The target is the endoribonuclease YbeY from Pseudomonadota.

Target sequence: MTIVKTVLADQADLPLLQALVASGQELELGIQVVADAEMATLNRAYRGKEGATNVLSFAMNDDEPQPTPMLGDIVIALGVVRREATEFGLPLLDRMAHMMVHGVLHLLGWDHERNEVEADAQEAVEAAILERLGFRMAEG

Starting binder sequence: PLEDLDDLEFFVAQAAEASGEADEELAAQALERYDRPTRDRFLDFLEEEYGDEVSPAFLARWRAR

Predicted structure:
């Protein structure tokens, strides 16, 4: 997928990716788009929260003592993302692309919830990648 | 624009699976981004894989552009 390849290329200097490239292993990840009801089940099961969220990601390298080429899984809620796209005046496609970029960065170790500086840095990276791919994102 | 169709085909297929029907709005947004030869390949994909779900009028409209 071009979106995934673009994120991986943008992040090629990460020690995780340098180690996996040096090992010669093929990188893998899972991506799934689900209905809001299924997302709500996952959000409760894995985050202890009620309702659907726009994207969940399950990073395999956060808890791994050695880098693994299976980066993890990304799950995107179609209904939430559609409503957000409408709210922000964006095409659904663009909002879905943003959620995929966001999810891949999370699988690579980005954590926008840690602090505002890291959140701002992640948003800037997302904006640059989306601009390169020709997608709009919400301001703010 | 995207260099190949696998991202857009993936999004359309996944959205159709999640909703139980082809998403013509998502497909139209994808079609707006491509030149004519790329759009024709994407329309062939939609017709082959989702021809029973995507309206003939939708396909005809985009093929005529």
């Amino acid at each position: 997928m071009t979106i995934v390849k673009t994120v991986l290329a943008d992040q090629a200097d990460l020690p995780l990716l340098q180690a996996l490239v040096a090992s010669g292993q093929e990188l893998e990840l899972g991506i799934q788009v689900v209905a809001d009801a299924e997302m709500a089940t996952l959000n409760r099961a894995y985050r202890g929260k009620e309702g659907a969220t726009n994207v969940l990601s399950f990073a395999m390298n956060d808890d791994e003592p050695q880098p693994t080429p299976m980066l993890g899984d990304i799950v995107i809620a179609l209904g939430v993302v559609r409503r957000e796209a409408t709210e922000f005046g964006l095409p659904l496609l663009d909002r879905m692309a943003h959620m995929m970029v966001h999810g891949v960065l999370h699988l690579l170790g980005w954590d926008h919830e840690r602090n505002e500086v890291e959140a701002d840095a992640q948003e800037a990276v997302e904006a640059a990648i989306l601009e390169r791919l020709g997608f709009r994102m919400a301001e703010g | 624009p995207l260099e190949d169709l696998d991202d857009l085909e993936f999004f359309v297929a996944q959205a159709a699976e999640a909703s139980g029907e082809a998403d013509e709005e998502l497909a139209a947004q994808a079609l707006e981004r491509y030149d004519r030869p790329t759009r024709d390949r994407f329309l062939d994909f939609l017709e082959e894989e989702y021809g029973d779900e995507v309206s003939p009028a939708f396909l005809a409209r985009w093929r005529a552009r």

All structures and binding effects described here are model predictions, not experimental measurements.

The first variant carries D7L, in the binder's first helix, and the modelled interaction gets weaker. Asp7 lies against the target's Met1, Thr2 and Ile3 and hydrogen-bonds to the backbone of the latter two. Leucine cannot make those bonds, which may be why the model no longer places the binder reliably.

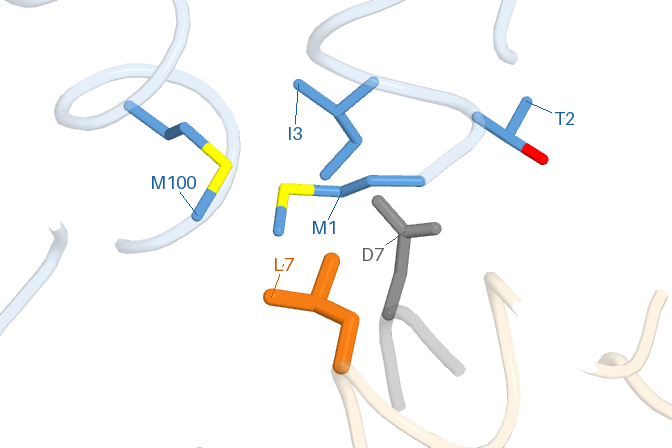
D7L beside the target's Met1, Thr2, Ile3 and Met100, with the old side chain gray, the new one orange and target residues blue. Throughout, dashed lines are the polar contacts of just the one model drawn; a bond that most other predictions lack is treated as absent in the text.

With F10Y, E25R and L26E together, predicted binding is much weaker. In the starting design, the first helix's Phe10 meets the target's Met1, Ile31 and Met100. On the second helix, Glu25 pairs with the target's Arg82, and Leu26 covers its Leu92, Leu93 and Met96. The variant has no dependable pose. An added hydroxyl, a reversed charge and a carboxylate on a hydrophobic patch are all plausible culprits.

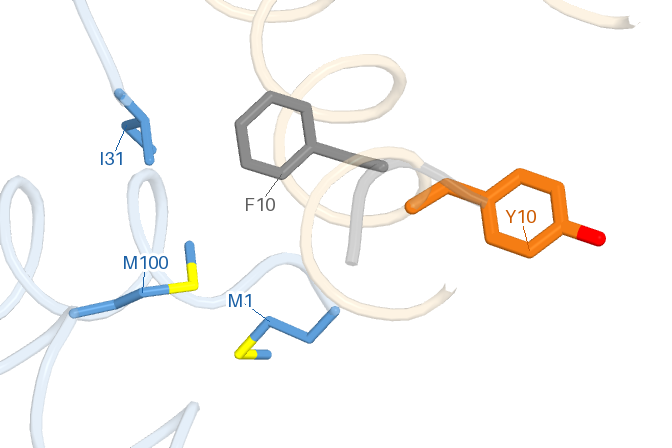
F10Y with the target's Met1, Ile31 and Met100.

D6E, in the first helix, leaves the prediction about level, and the starting design remains the running best. Asp6 hydrogen-bonds to the backbone of the target's Met1, whereas the longer glutamate only grazes that residue. The binder's Leu2 gains a main-chain hydrogen bond to the target's Leu133, perhaps compensating.

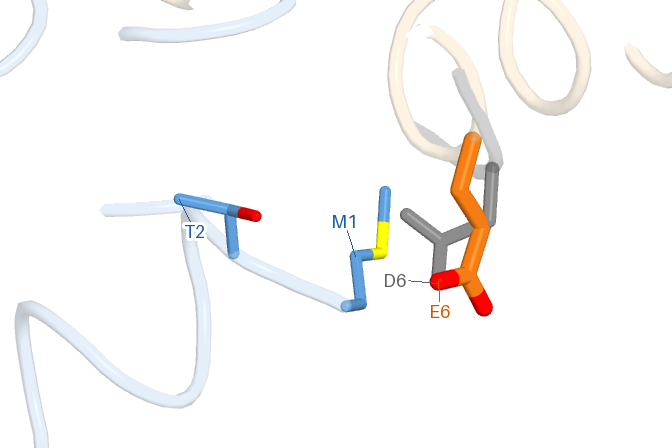
D6E with the target's Met1 and Thr2.

D7V scores below the starting design. Like leucine, valine leaves the pose uncertain and cannot bond to the backbone of the target's Thr2 and Ile3. These residues begin a helix, where amide groups are typically exposed, so aspartate probably serves as a cap that neither aliphatic side chain can replace.

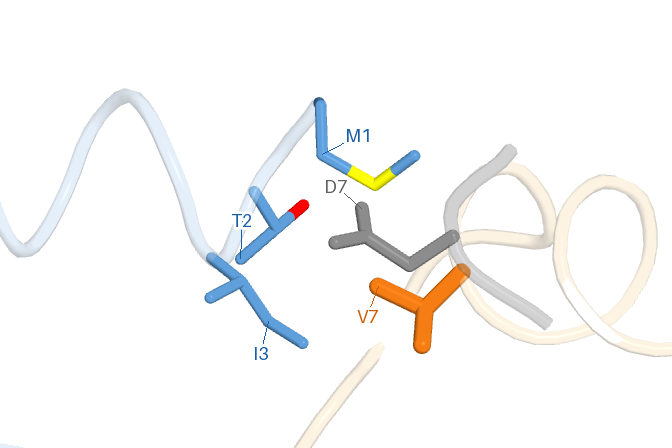
D7V with the target's Met1, Thr2 and Ile3.

A27M, in the second helix, comes out ahead in the prediction and becomes the running best. Neither side chain makes lasting contact with the target, so the contacts do not explain the gain.

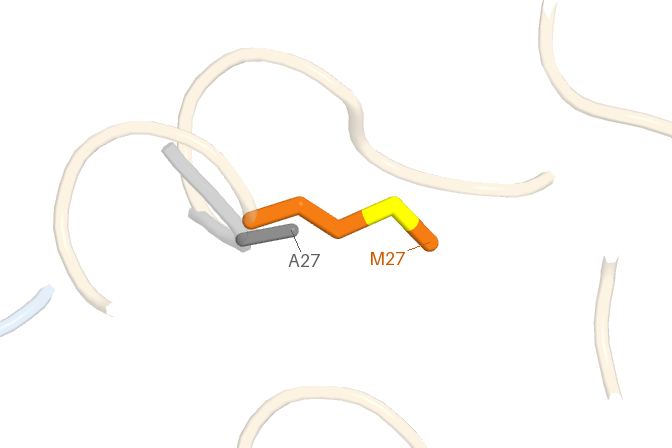
A27M, with no target residue near enough to be drawn.

The next variant combines F11M, S19T and D40E. The modelled interaction gets stronger, and all three are kept. In the first helix, Met11 retains phenylalanine's contacts with the target's Leu93, Met96, Ala97 and Met100 but gives up Ile3. Thr19, like the serine, only brushes the target's Leu78, and position 40 in the third helix stays clear of the interface. Flexible methionine may fit this hydrophobic surface better, though its contribution is not isolated.

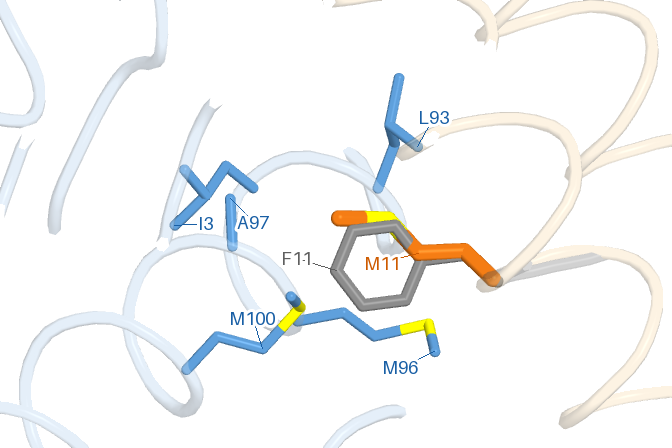
F11M with the target's Ile3, Leu93, Met96, Ala97 and Met100.

Q14N with A15V, both in the first helix, scores below the running best. The shorter Asn14 still touches the target's Val33 but loses glutamine's hydrogen bond to its backbone. Val15 adds the target's Met96 to alanine's contact with Leu78. Meanwhile the binder's Ala18, Leu26 and Arg33 lose the target's Val34, Met96 and Leu93, respectively, suggesting that the helices sit less snugly.

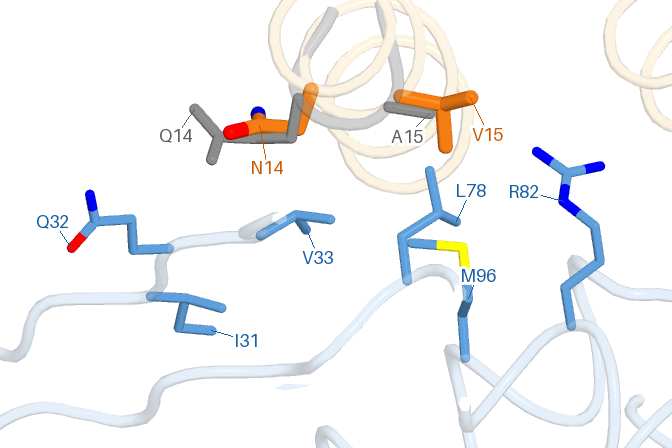
Q14N and A15V with the target's Ile31, Gln32, Val33, Leu78, Arg82 and Met96.

Predicted binding is weaker with E3L, Y34F and E53R, all in binder loops. Glu3 hardly reaches the target's Thr2, while Leu3 settles against its Ile3 and Phe135. Positions 34 and 53 have no consistent target contact before or after. The new hydrophobic contacts look reasonable and leave the loss unexplained.

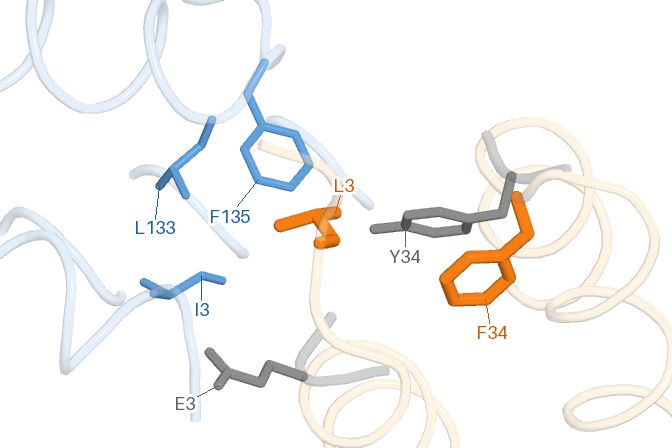
E3L and Y34F with the target's Ile3, Leu133 and Phe135, the old binder laid onto the new pose.

E3L combined with Q14A and Y50F comes out behind in the prediction. Leu3 again finds the target's Ile3 and Phe135, and position 50, in the third helix, stays off the interface. Ala14 keeps contact with the target's Val33 without the backbone hydrogen bond, and the binder's Gln29 gains contact with the target's Leu93. The lost bond could matter, but the three effects cannot be separated.

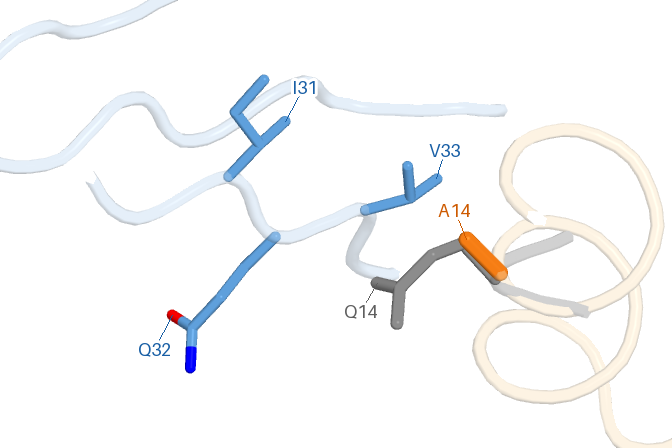
Q14A with the target's Ile31, Gln32 and Val33.

D4Y, in the binder's N-terminal loop, weakens the modelled interaction. Aspartate only skims the target's Thr2, whereas tyrosine rests on Thr2 and Leu133. However, the binder's Met11 loses the target's Ala97, so the ring may gain contact at the rim by slightly disturbing the central fit.

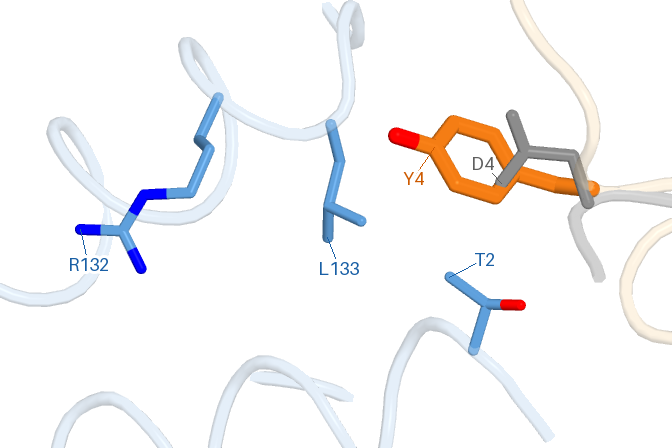
D4Y with the target's Thr2, Arg132 and Leu133.

Q14Y with D23H scores far below the running best. Tyr14 spreads over the target's Gln32 and Val33 but loses the backbone hydrogen bond. In the loop between the first two helices, His23 replaces aspartate's salt bridge to the target's Arg82 with a hydrogen bond. The target's Leu93 also gains the binder's Gln29 and loses its Arg33. Either the bulky ring or the missing charge could be responsible.

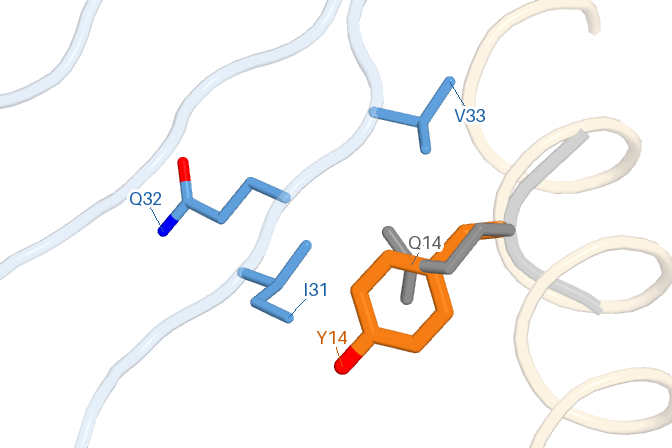
Q14Y with the target's Ile31, Gln32 and Val33.

With E3S, L26I and Q29E, predicted binding is essentially unchanged, and the running best stands. Ser3 hydrogen-bonds to the backbone of the target's Leu133 and touches Phe135, while Ile26 keeps the target's Leu92 and Leu93 but loses Met96. Glu29, in the second helix, preserves glutamine's bonds to the backbone of Leu92 and Leu93 and lies more fully against them, but brings negative charge near the target's Asp94. These gains and losses, with others nearby, appear to cancel.

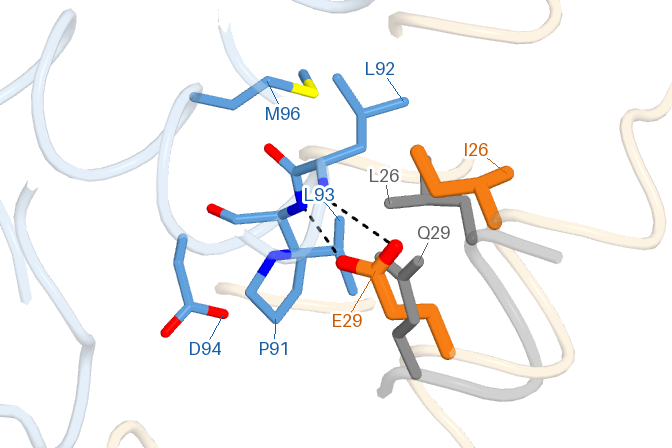
Q29E and L26I with the target's Pro91, Leu92, Leu93, Asp94 and Met96.

M11L makes the modelled interaction weaker. Methionine spans the target's Leu93, Met96, Ala97 and Met100, but leucine retains only Met100. Since phenylalanine also covered this patch, the position seems to need reach as well as hydrophobicity.

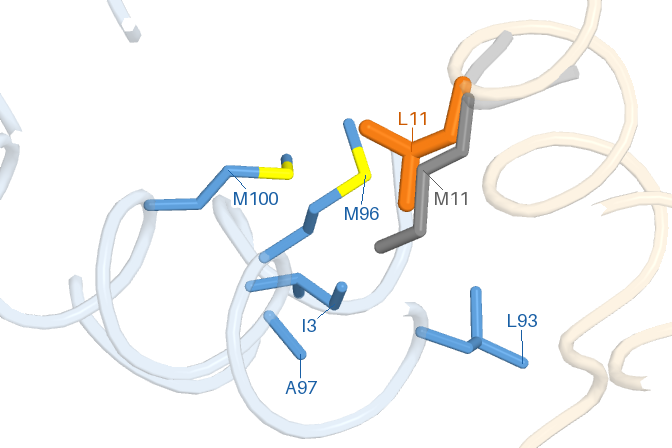
M11L with the target's Ile3, Leu93, Met96, Ala97 and Met100.

A variant with E3T, L8M and L26R comes out far behind in the prediction. Its pose is too uncertain for contacts to be read. Previously, Glu3 was marginal, the first helix's Leu8 touched the target's Leu93, and Leu26 covered Leu92, Leu93 and Met96. Charge on that hydrophobic patch is the natural suspect, as with L26E, though neither substitution is tested alone.

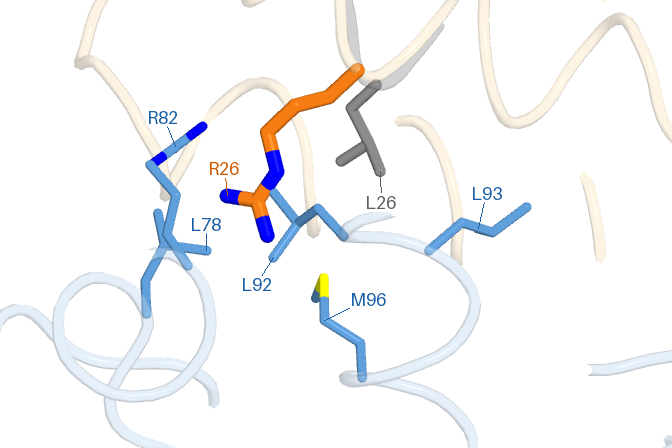
L26R with the target's Leu78, Arg82, Leu92, Leu93 and Met96, the variant laid onto the earlier design's pose.

L8A with Y50F scores above the running best and replaces it. Ala8 gives up leucine's contact with the target's Leu93, which the binder's Ala30 now reaches, while Met11 loses the target's Ala97. Phe50 remains away from the target. The smaller side chain may let the second helix approach Leu93, although an effect of Phe50 within the binder is also possible.

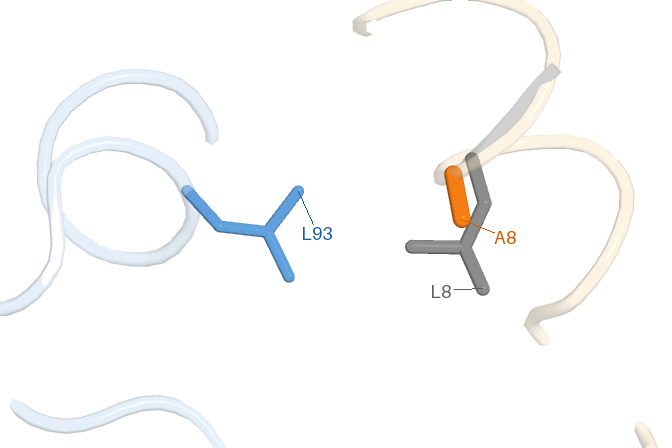
L8A with the target's Leu93.

Predicted binding is much weaker with A18F, A30Q and R33E, and no trustworthy pose emerges. Ala18, in the first helix, fits against the target's Val33 and Val34, and Ala30, in the second, against Leu93, so larger residues may crowd both sites. The binder's Arg33 lies over the target's Leu93 and Phe135 and bonds to the backbone of Leu133 and Gly134. Glutamate would suit those carbonyls, and the target's nearby Asp94, poorly.

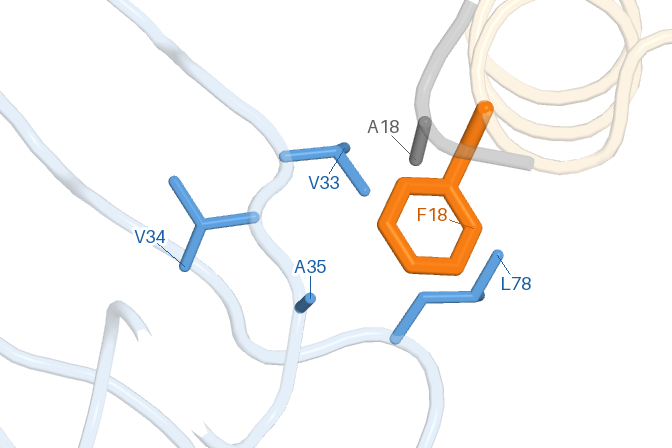
A18F with the target's Val33, Val34, Ala35 and Leu78.

D4H, Q14V and Q29V together score far below the running best. The binder's placement is again unreliable. Asp4 had only glancing contacts, but Gln14 bonded to the backbone of the target's Val33, and Gln29 to that of Leu92 and Leu93. Valine side chains cannot make these bonds and favor helices less, either of which could contribute.

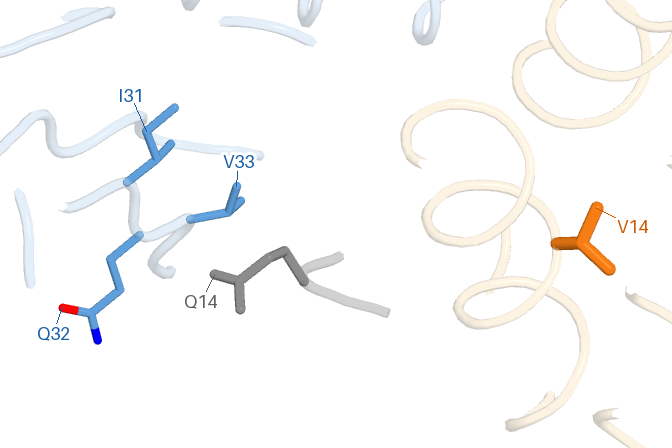
Q14V with the target's Ile31, Gln32 and Val33, the variant laid onto the earlier design's pose.

With E3L, Q14A and E53R, the modelled interaction gets stronger, and all three are carried forward. Leu3 trades a main-chain hydrogen bond to the target's Thr2 for contact with Phe135, Ala14 touches Val33 without bonding to it, and Arg53 stays off the interface. The binder's Asp4 now hydrogen-bonds to Thr2, and its Gln29 gains Leu93. Its Arg33 exchanges the bond to the target's Leu133 for a salt bridge with Asp94. Each substitution appeared earlier in a losing variant, so their value seems to depend on the surrounding sequence.

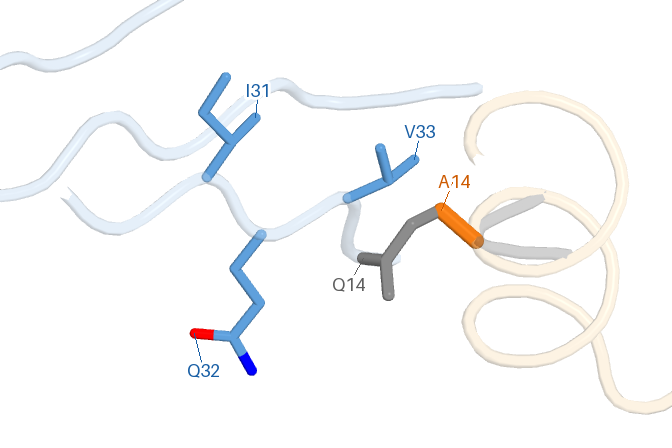
Q14A with the target's Ile31, Gln32 and Val33.

This last variant is the best overall, with a confidently modelled interface and predicted binding far stronger than at the start. It carries E3L, L8A, F11M, Q14A, S19T, A27M, D40E, Y50F and E53R.

Final binder sequence: PLLDLDDAEFMVAAAAEATGEADEELMAQALERYDRPTRERFLDFLEEEFGDRVSPAFLARWRAR

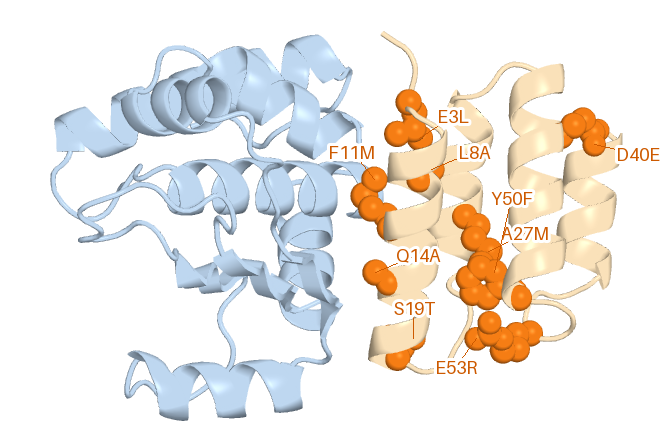
The final complex, with the target pale blue, the binder pale orange and side chains that differ from the start as orange spheres.

The predictions favor a binder whose first two helices cover the target's hydrophobic surface around Leu92, Leu93, Met96 and Met100. Phe10, Met11 and Leu26 carry this cover, with methionine preferred over leucine at 11. Alanines at binder positions 14, 15 and 18 suit the approach to the target's Val33, Val34 and Leu78, and the best design also has a small residue at 8 and leucine at 3, against the target's Phe135.

Around this core, the predictions favor polar anchors: Asp7 on the backbone of the target's Thr2 and Ile3, Asp23 against its Arg82, Gln29 on the backbone of its Leu92 and Leu93, and Arg33 reaching its Asp94 and Gly134. Single substitutions argue against aliphatic residues at binder position 7, leucine at 11 and tyrosine at 4. Combined variants suggest, less firmly, avoiding charge at 26, bulk at 14, 15, 18 and 30, and loss of the anchors at 23, 29 and 33.